Designing a nanobody against archaeal SRP19

An exposed strand beside a helix poses a mixed chemical problem: a binder must contend with backbone groups that want hydrogen bonds, hydrophobic side chains that want cover, and charges that are costly to take out of water. Such is this site on the archaeal signal recognition particle 19 kDa protein (SRP19). All structures and outcomes here come from computation, and none has been measured.

Target sequence: MVVWPSNIDSTKSRSEGRKISLKDSVKSPKPKELIEAAKELGILISVEEKSYPSNWWQEKTRIIVLKSKRKIELLKELASKIKEIRMRKRQ

Starting nanobody: QVQLVESGGGLVQAGGSLRLSCAASGRTDIILAIGWFRQAQGKEREFVATINFVNGRTYYTNSVKGRFTISRDDATNTVYLQMNSLKPEDTAIYYCAASQTADPRLFHRPDAYKYWGQGTQVTVSS

Here is the predicted structure of the unmutated complex.
């Protein structure tokens, strides 16, 4: 299952790639945070860097995760895990 | 994006030991495994050992099990290959390589590794 940071980003519209509700999303998730979250959930399979010279302003990093449950449920767990990671680092 | 720098190669007598280092820099957050390959003169590059960054598990080719140990220092982003009980047949150029996959079924394959070091020579004399 492919996951982009925009899929869980509360600053993005659904047309811009968000796949879950604003309430379940996280603000401006970074690729490093997404990678760390997937590692902690034990679902990280690979990391992919996209190089699109004509789209240098767009997302370049995505992850491949194990599809152990429904896509929307996994996206919510990833967003929630990032919120947890952020809370730990602020202390 | 990722740079790998090997060190620690050299000349050693049979039965001796060497420790190779592989220092990773750049976008190290995308690296999920680092492994060692070797290439003897006139032979194809072969898998030696890999450490999985996601779960910490280690993998070895059969000919080095019990003699070689791969390890990682998380603080310095450095992977080591401790080579003990060296034999003349261990003579080769040793390369470290970094992969963006954590799938252990691919670790023996050179094409699973996107970033490669320059290589360091290991020579074991009888």
């Amino acid at each position: 299952m492919v996951v982009w940071p925009s899929n869980i980003d509360s600053t993005k519209s659904r047309s811009e790639g968000r796949k879950i509700s604003l309430k379940d999303s996280v603000k401006s998730p970074k690729p490093k945070e997404l990678i760390e979250a997937a590692k902690e959930l034990g679902i990280l399979i690979s990391v992919e860097e996209k190089s699109y010279p004509s789209n240098w302003w767009q997302e370049k990093t995505r992850i491949i995760v194990l599809k152990s449950k429904r896509k929307i449920e996994l996206l919510k767990e990833l967003a929630s895990k990032i919120k947890e990671i952020r809370m730990r680092k602020r202390q | 994006q990722v740079q790998l720098v090997e060190s620690g190669g050299g000349l050693v007598q049979a039965g001796g030991s060497l420790r190779l280092s592989c220092a990773a820099s750049g976008r190290t957050d995308i690296i999920l495994a680092i492994g060692w390959f070797r290439q003897a003169q006139g032979k194809e590059r072969e898998f030696v050992a890999t450490i999985n960054f996601v779960n910490g598990r280690t993998y070895y080719t059969n000919s080095v099990k019990g003699r070689f140990t791969i390890s990682r220092d998380d603080a310095t982003n450095t992977v080591y290959l401790q080579m003990n009980s060296l034999k003349p047949e261990d003579t080769a150029i040793y390369y470290c390589a970094a992969s963006q996959t954590a799938d252990p079924r691919l670790f023996h394959r050179p094409d699973a590794y996107k970033y490669w070091g320059q290589g360091t020579q290991v020579t074991v004399s009888s």

Residues are numbered sequentially along each chain, without an antibody numbering scheme. The target's strand runs from I45 to E49, preceded by loop residue L44, with K32, I35 and K39 in the helical part nearby. The nanobody initially meets it through CDR1 (R27, D29, I30, L32) and CDR3 (Q100, A102). Every replacement is in the nanobody. Each trial is compared with the parent sequence, the best design so far, which changes only when a trial beats it.

Problem: CDR1 residue I30 rests against the target's V47 and E49, while T101 in CDR3 grazes I45 and S46. What does I30F+T101L do?

Solution: The modelled interface deteriorates, and no reliable binding pose emerges. Both side chains grow, so crowding is possible, but neither replacement can be singled out.

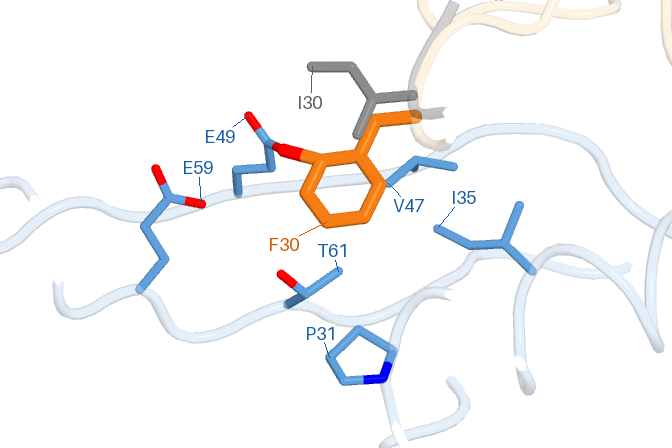
I30F near target I35, V47 and E49, with the old side chain gray, the new one orange and target residues blue. In every panel, a dashed line is a polar contact in that particular model; the text counts only contacts that most of the models share.

Problem: How does I30V alone fare, trimming the side chain that lies on target V47 and E49?

Solution: The modelled interface is about as good as before, and the parent sequence stays. V30 keeps the contact with V47 but no longer reaches E49, suggesting that this extra reach matters little.

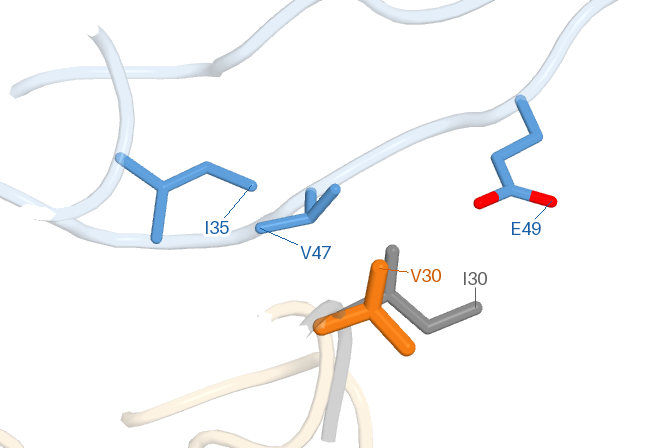
I30V beside target I35, V47 and E49.

Problem: Nanobody Q100 pairs backbone to backbone with target V47 and makes a further hydrogen bond to that backbone. I30 also leans on V47. What follows from I30A+Q100V?

Solution: The modelled interface deteriorates, leaving the nanobody's placement uncertain. Alanine offers little hydrophobic surface and valine's side chain cannot hydrogen bond; either could loosen the hold on V47.

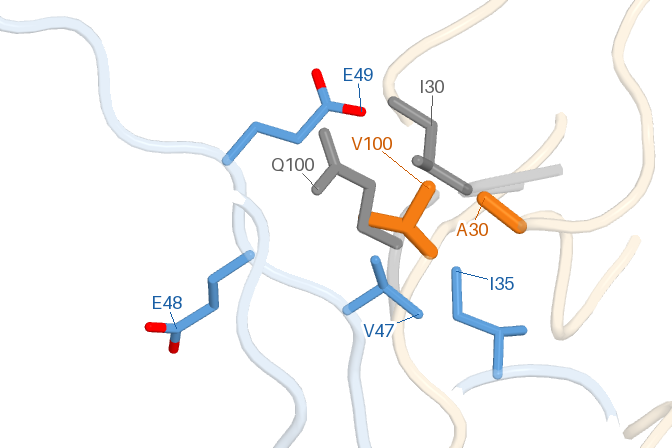
I30A+Q100V with target I35, V47, E48 and E49.

Problem: L32 in CDR1 nestles against target L44, S46 and V47. What is the effect of L32W?

Solution: The modelled interface deteriorates sharply, with no dependable pose. Tryptophan is also hydrophobic, so the likely trouble is size: its rigid double ring may not fit where leucine does.

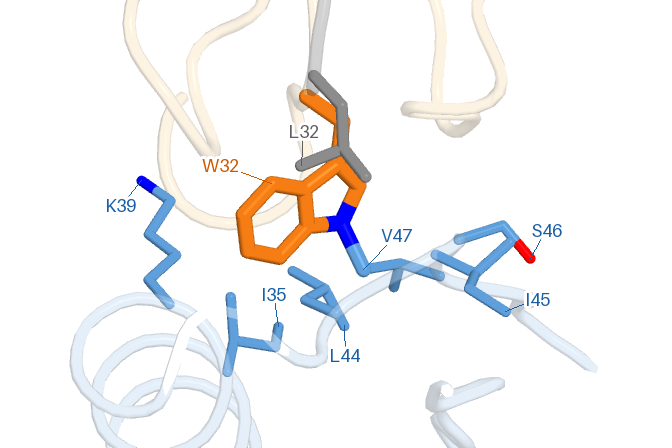
L32W among target K39, L44, S46 and V47.

Problem: What about L32Y+T101V, which alters both the leucine on target L44, S46 and V47 and the threonine at the edge of I45 and S46?

Solution: A large deterioration of the modelled interface follows, and the pose is unresolved. Tyrosine may crowd the strand as tryptophan seems to, although the loss of the threonine hydroxyl could contribute.

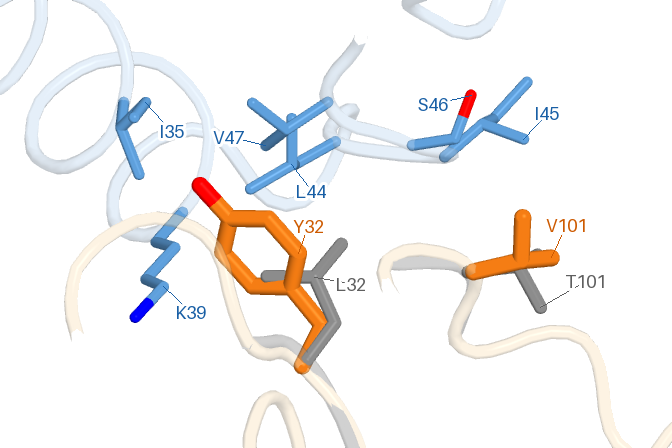
L32Y+T101V overlaid on the parent pose, near target L44, I45, S46 and V47.

Problem: A102 in CDR3 forms a hydrogen bond with target I45, main chain to main chain. How does A102E turn out?

Solution: The modelled interface deteriorates severely, and no convincing pose is found. Glutamate has the same backbone groups, so its side chain is probably too long or too charged for a close approach beside L44 and I45.

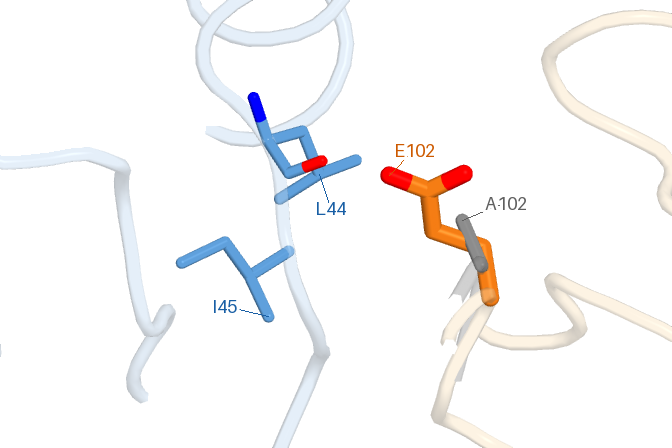
A102E next to target L44 and I45.

Problem: With I30 touching target V47 and E49, and Q100 bonded to the V47 backbone, what comes of I30N+Q100N?

Solution: The modelled interface deteriorates, and the nanobody has no well-defined position. A polar amide at 30 may be a poor neighbor for hydrophobic V47, but the shorter side chain at 100 is not tested separately.

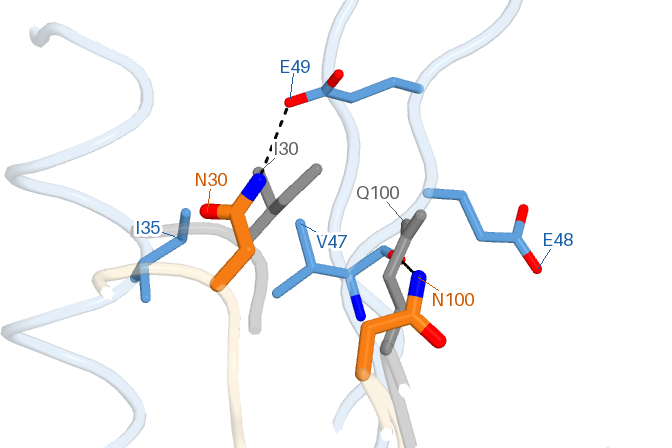
I30N+Q100N with target I35, V47, E48 and E49.

Problem: D29 in CDR1 lies against target K32, and V54 in CDR2 has no consistent contact. What happens with D29W+V54L?

Solution: The modelled interface improves greatly, and this variant becomes the parent sequence. W29 lies against K32, L54 reaches K39 and L44, and nanobody R27 gains a salt bridge to target E59. Lysine's long hydrocarbon stem can pair well with rings and aliphatic groups, so added nonpolar packing is a plausible cause. The replacements share the credit.

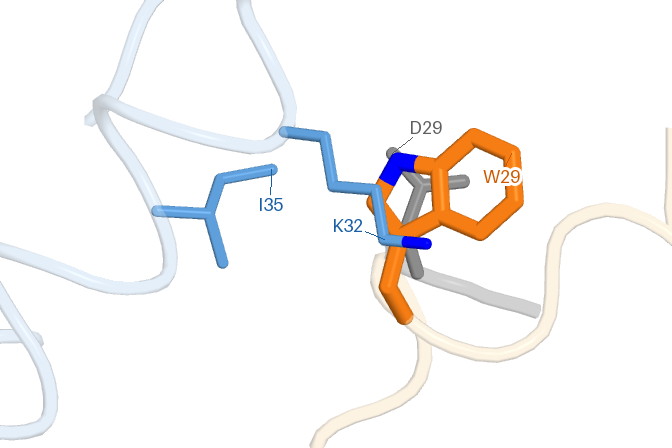
D29W beside target K32 and I35.

Problem: In this parent sequence, L32 contacts target L44 and S46. Where does L32R lead?

Solution: The modelled interface deteriorates drastically, yielding no trustworthy pose. Arginine is flexible, but it is longer than leucine and would bring a charge into largely nonpolar surroundings. Limited room would account for this result and for the aromatic variants.

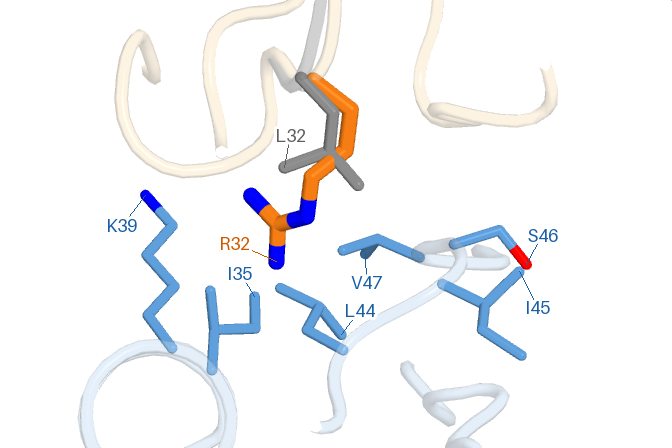
L32R overlaid on the parent pose, near target K39, L44, S46 and V47.

Problem: F53 in CDR2 has no lasting contact with the target. What does F53L bring?

Solution: The modelled interface improves, and F53L joins the parent sequence. L53 makes no lasting contact either, though the backbone of nanobody W29 gains a hydrogen bond to target K39. The loops may settle differently, but the contacts at 53 do not explain the gain.

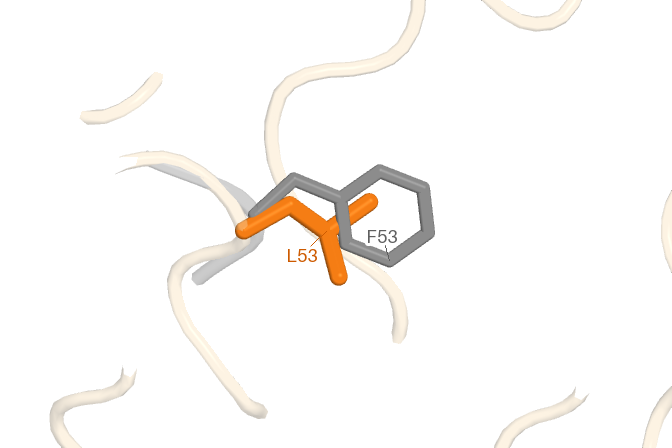
F53L, with no target residue close enough to be drawn.

Problem: L32 touches target L44, S46 and V47, while Q100 both hydrogen bonds to V47 and packs against it. How does L32F+Q100L fare?

Solution: The modelled interface deteriorates steeply, and the pose becomes uncertain. This fits the other enlargements at 32, although the removal of the amide at 100 may add to the damage.

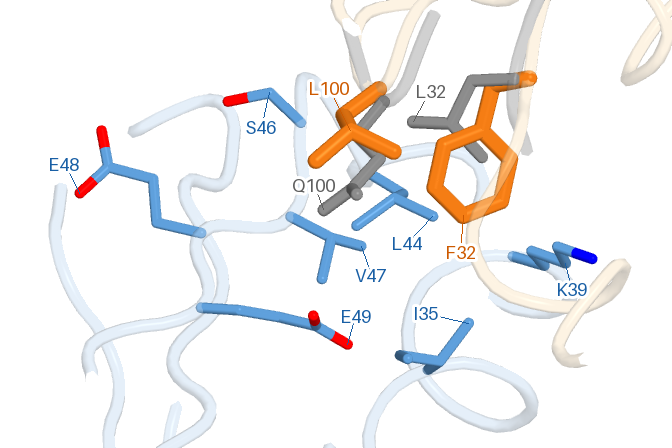
L32F+Q100L with target L44, S46, V47 and E49.

Problem: R27 forms a salt bridge with target E49, and D103 in CDR3 only brushes I45. What is the result of R27K+D103K?

Solution: The modelled interface improves, and both replacements enter the parent sequence. K27 keeps the bridge, K103 packs against I45, and nanobody T101 gains a hydrogen bond to target S46. Lysine's stem may cover isoleucine better than a short carboxylate can, though the trial cannot apportion the benefit.

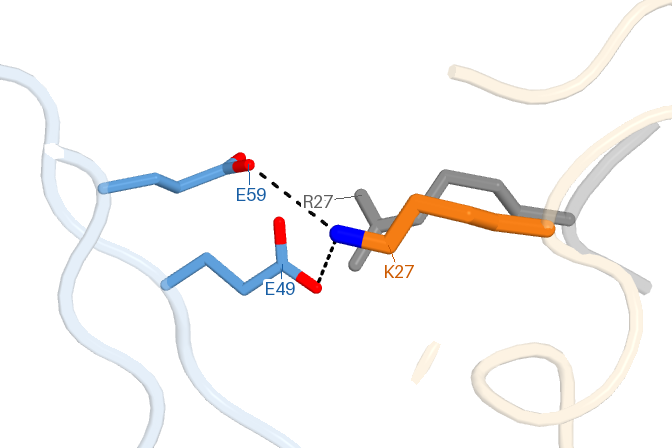
R27K near target E49 and E59.

Problem: W29 lies on target K32 with its backbone bonded to K39, and Q100 holds V47 by hydrogen bonds and packing. What does W29E+Q100N do?

Solution: The modelled interface deteriorates. N100 reproduces the glutamine's contacts and nanobody K27 adds packing against target E49, while E29 still touches K32 but loses the bond to K39. That points tentatively to position 29, where an opposite charge may not make up for the ring.

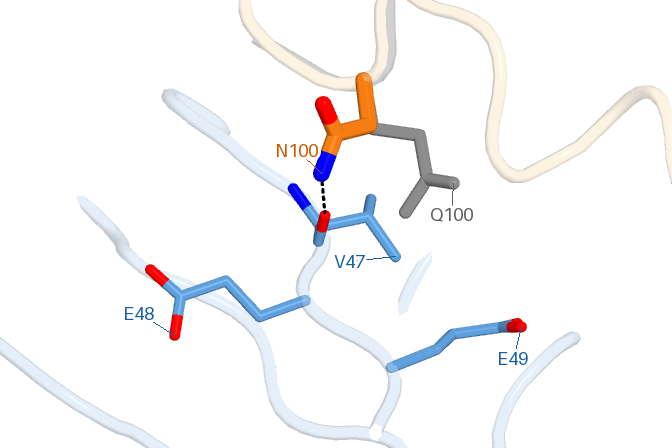
Q100N beside target V47, E48 and E49.

Problem: What follows from K27N+W29Q, given that K27 bridges to target E49 and W29 engages K32 and K39?

Solution: Here the modelled interface deteriorates substantially. N27 hardly reaches E49, which instead pairs with nanobody K114, and Q29 keeps the same partners as tryptophan. Losing the positive charge at 27, the broad ring at 29, or both could be responsible.

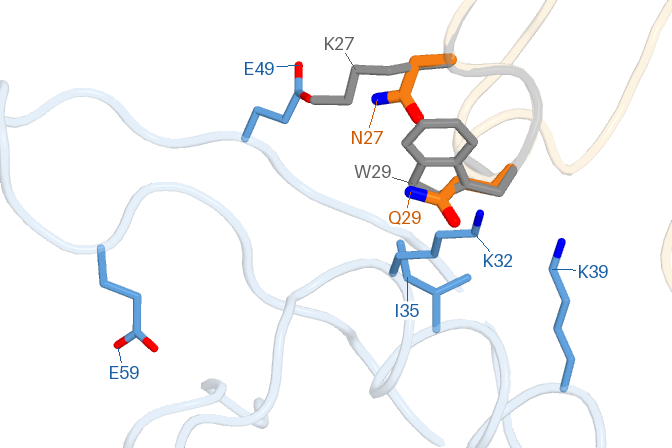
K27N+W29Q with target K32, K39, E49 and E59.

Problem: K27 pairs with target E49, and Q100 is hydrogen bonded and packed to V47. How does K27R+Q100V compare?

Solution: The modelled interface deteriorates. R27 preserves the salt bridge, and V100 keeps the backbone pairing and packing but lacks the further bond to the V47 backbone. Nanobody L32 also loses touch with V47, and T101 loses its bond to S46. The amide at 100 may help align both loops, although the return to arginine could also count.

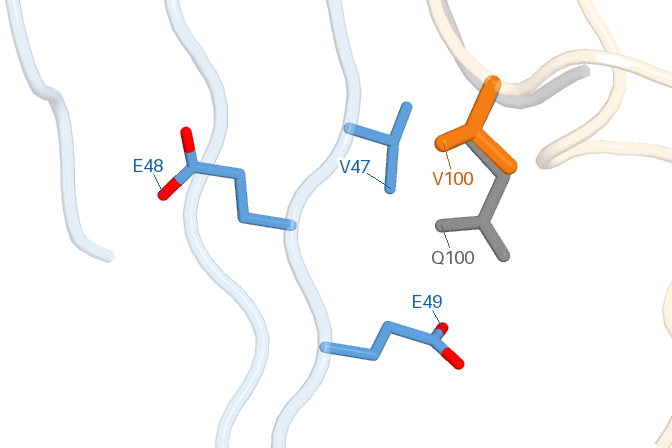
Q100V beside target V47, E48 and E49.

Problem: T101 now hydrogen bonds to target S46, and K103 lies along I45. What comes of T101Y+K103I?

Solution: The outcome is a deterioration of the modelled interface. Y101 merely packs against S46, while I103 still contacts I45. Tyrosine's hydroxyl probably sits too far out to stand in for threonine's, and the lost charge at 103 may matter too.

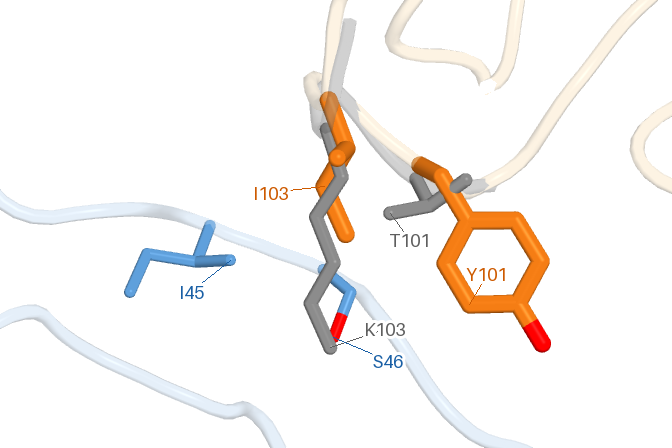
T101Y+K103I with target I45 and S46.

Problem: W29 meets target K32 and K39, and T101 bonds to S46. What is the effect of W29D+T101V?

Solution: The modelled interface deteriorates heavily. D29 retains the backbone bond to K39 but no longer packs on K32. V101, shaped like threonine but without its hydroxyl, touches S46 with no hydrogen bond. Both losses probably contribute, and a new salt bridge from nanobody K114 to target E49 does not compensate.

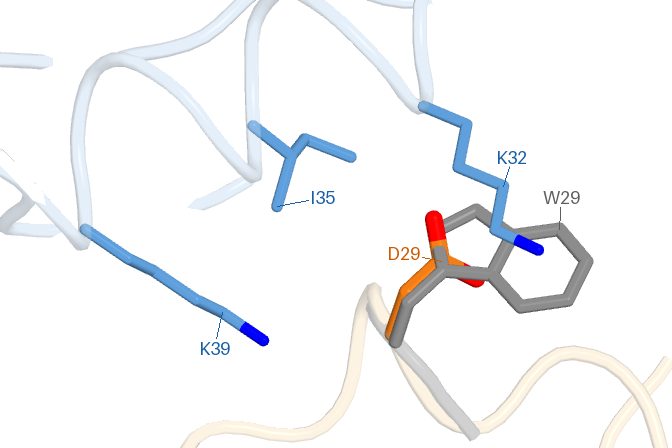
W29D near target K32, I35 and K39.

The best design overall carries R27K+D29W+F53L+V54L+D103K. Its modelled interface is far better than the starting one and is predicted with confidence.

Final nanobody: QVQLVESGGGLVQAGGSLRLSCAASGKTWIILAIGWFRQAQGKEREFVATINLLNGRTYYTNSVKGRFTISRDDATNTVYLQMNSLKPEDTAIYYCAASQTAKPRLFHRPDAYKYWGQGTQVTVSS

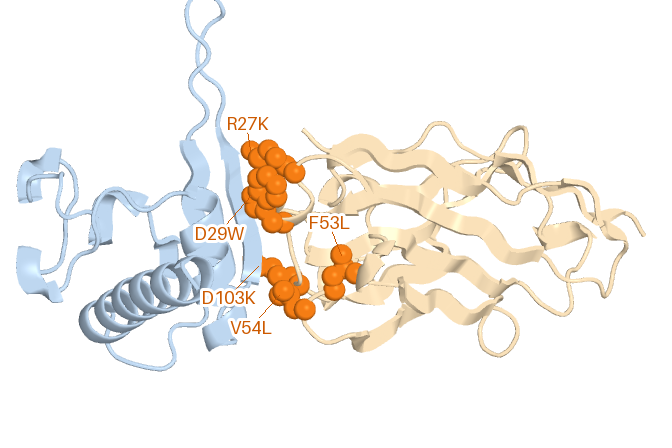
The final complex, with the target pale blue, the nanobody pale orange and side chains that differ from the start as orange spheres.

Along the target's strand, the predictions favor backbone pairing from nanobody positions 100 and 102 to V47 and I45. They favor an amide side chain at 100, a small hydroxyl at 101 for S46, and alanine over glutamate at 102. Leucine at 32 covers L44, S46 and V47, while isoleucine or valine at 30 serves about equally against V47.

Around that core, they favor a positive charge at 27 for target E49, tryptophan at 29 against K32, leucine at 54 against K39 and L44, and lysine at 103 along I45. These preferences, like those at 100 and 101, rest on paired replacements and are less certain individually. Leucine at 53 appears to help indirectly.

The clearest things to avoid, by these predictions, are aromatic rings or arginine at 32 and glutamate at 102. Variants that trade the ring at 29 for a smaller polar group, or give up side-chain hydrogen bonding at 100 or 101, also fare worse in the models.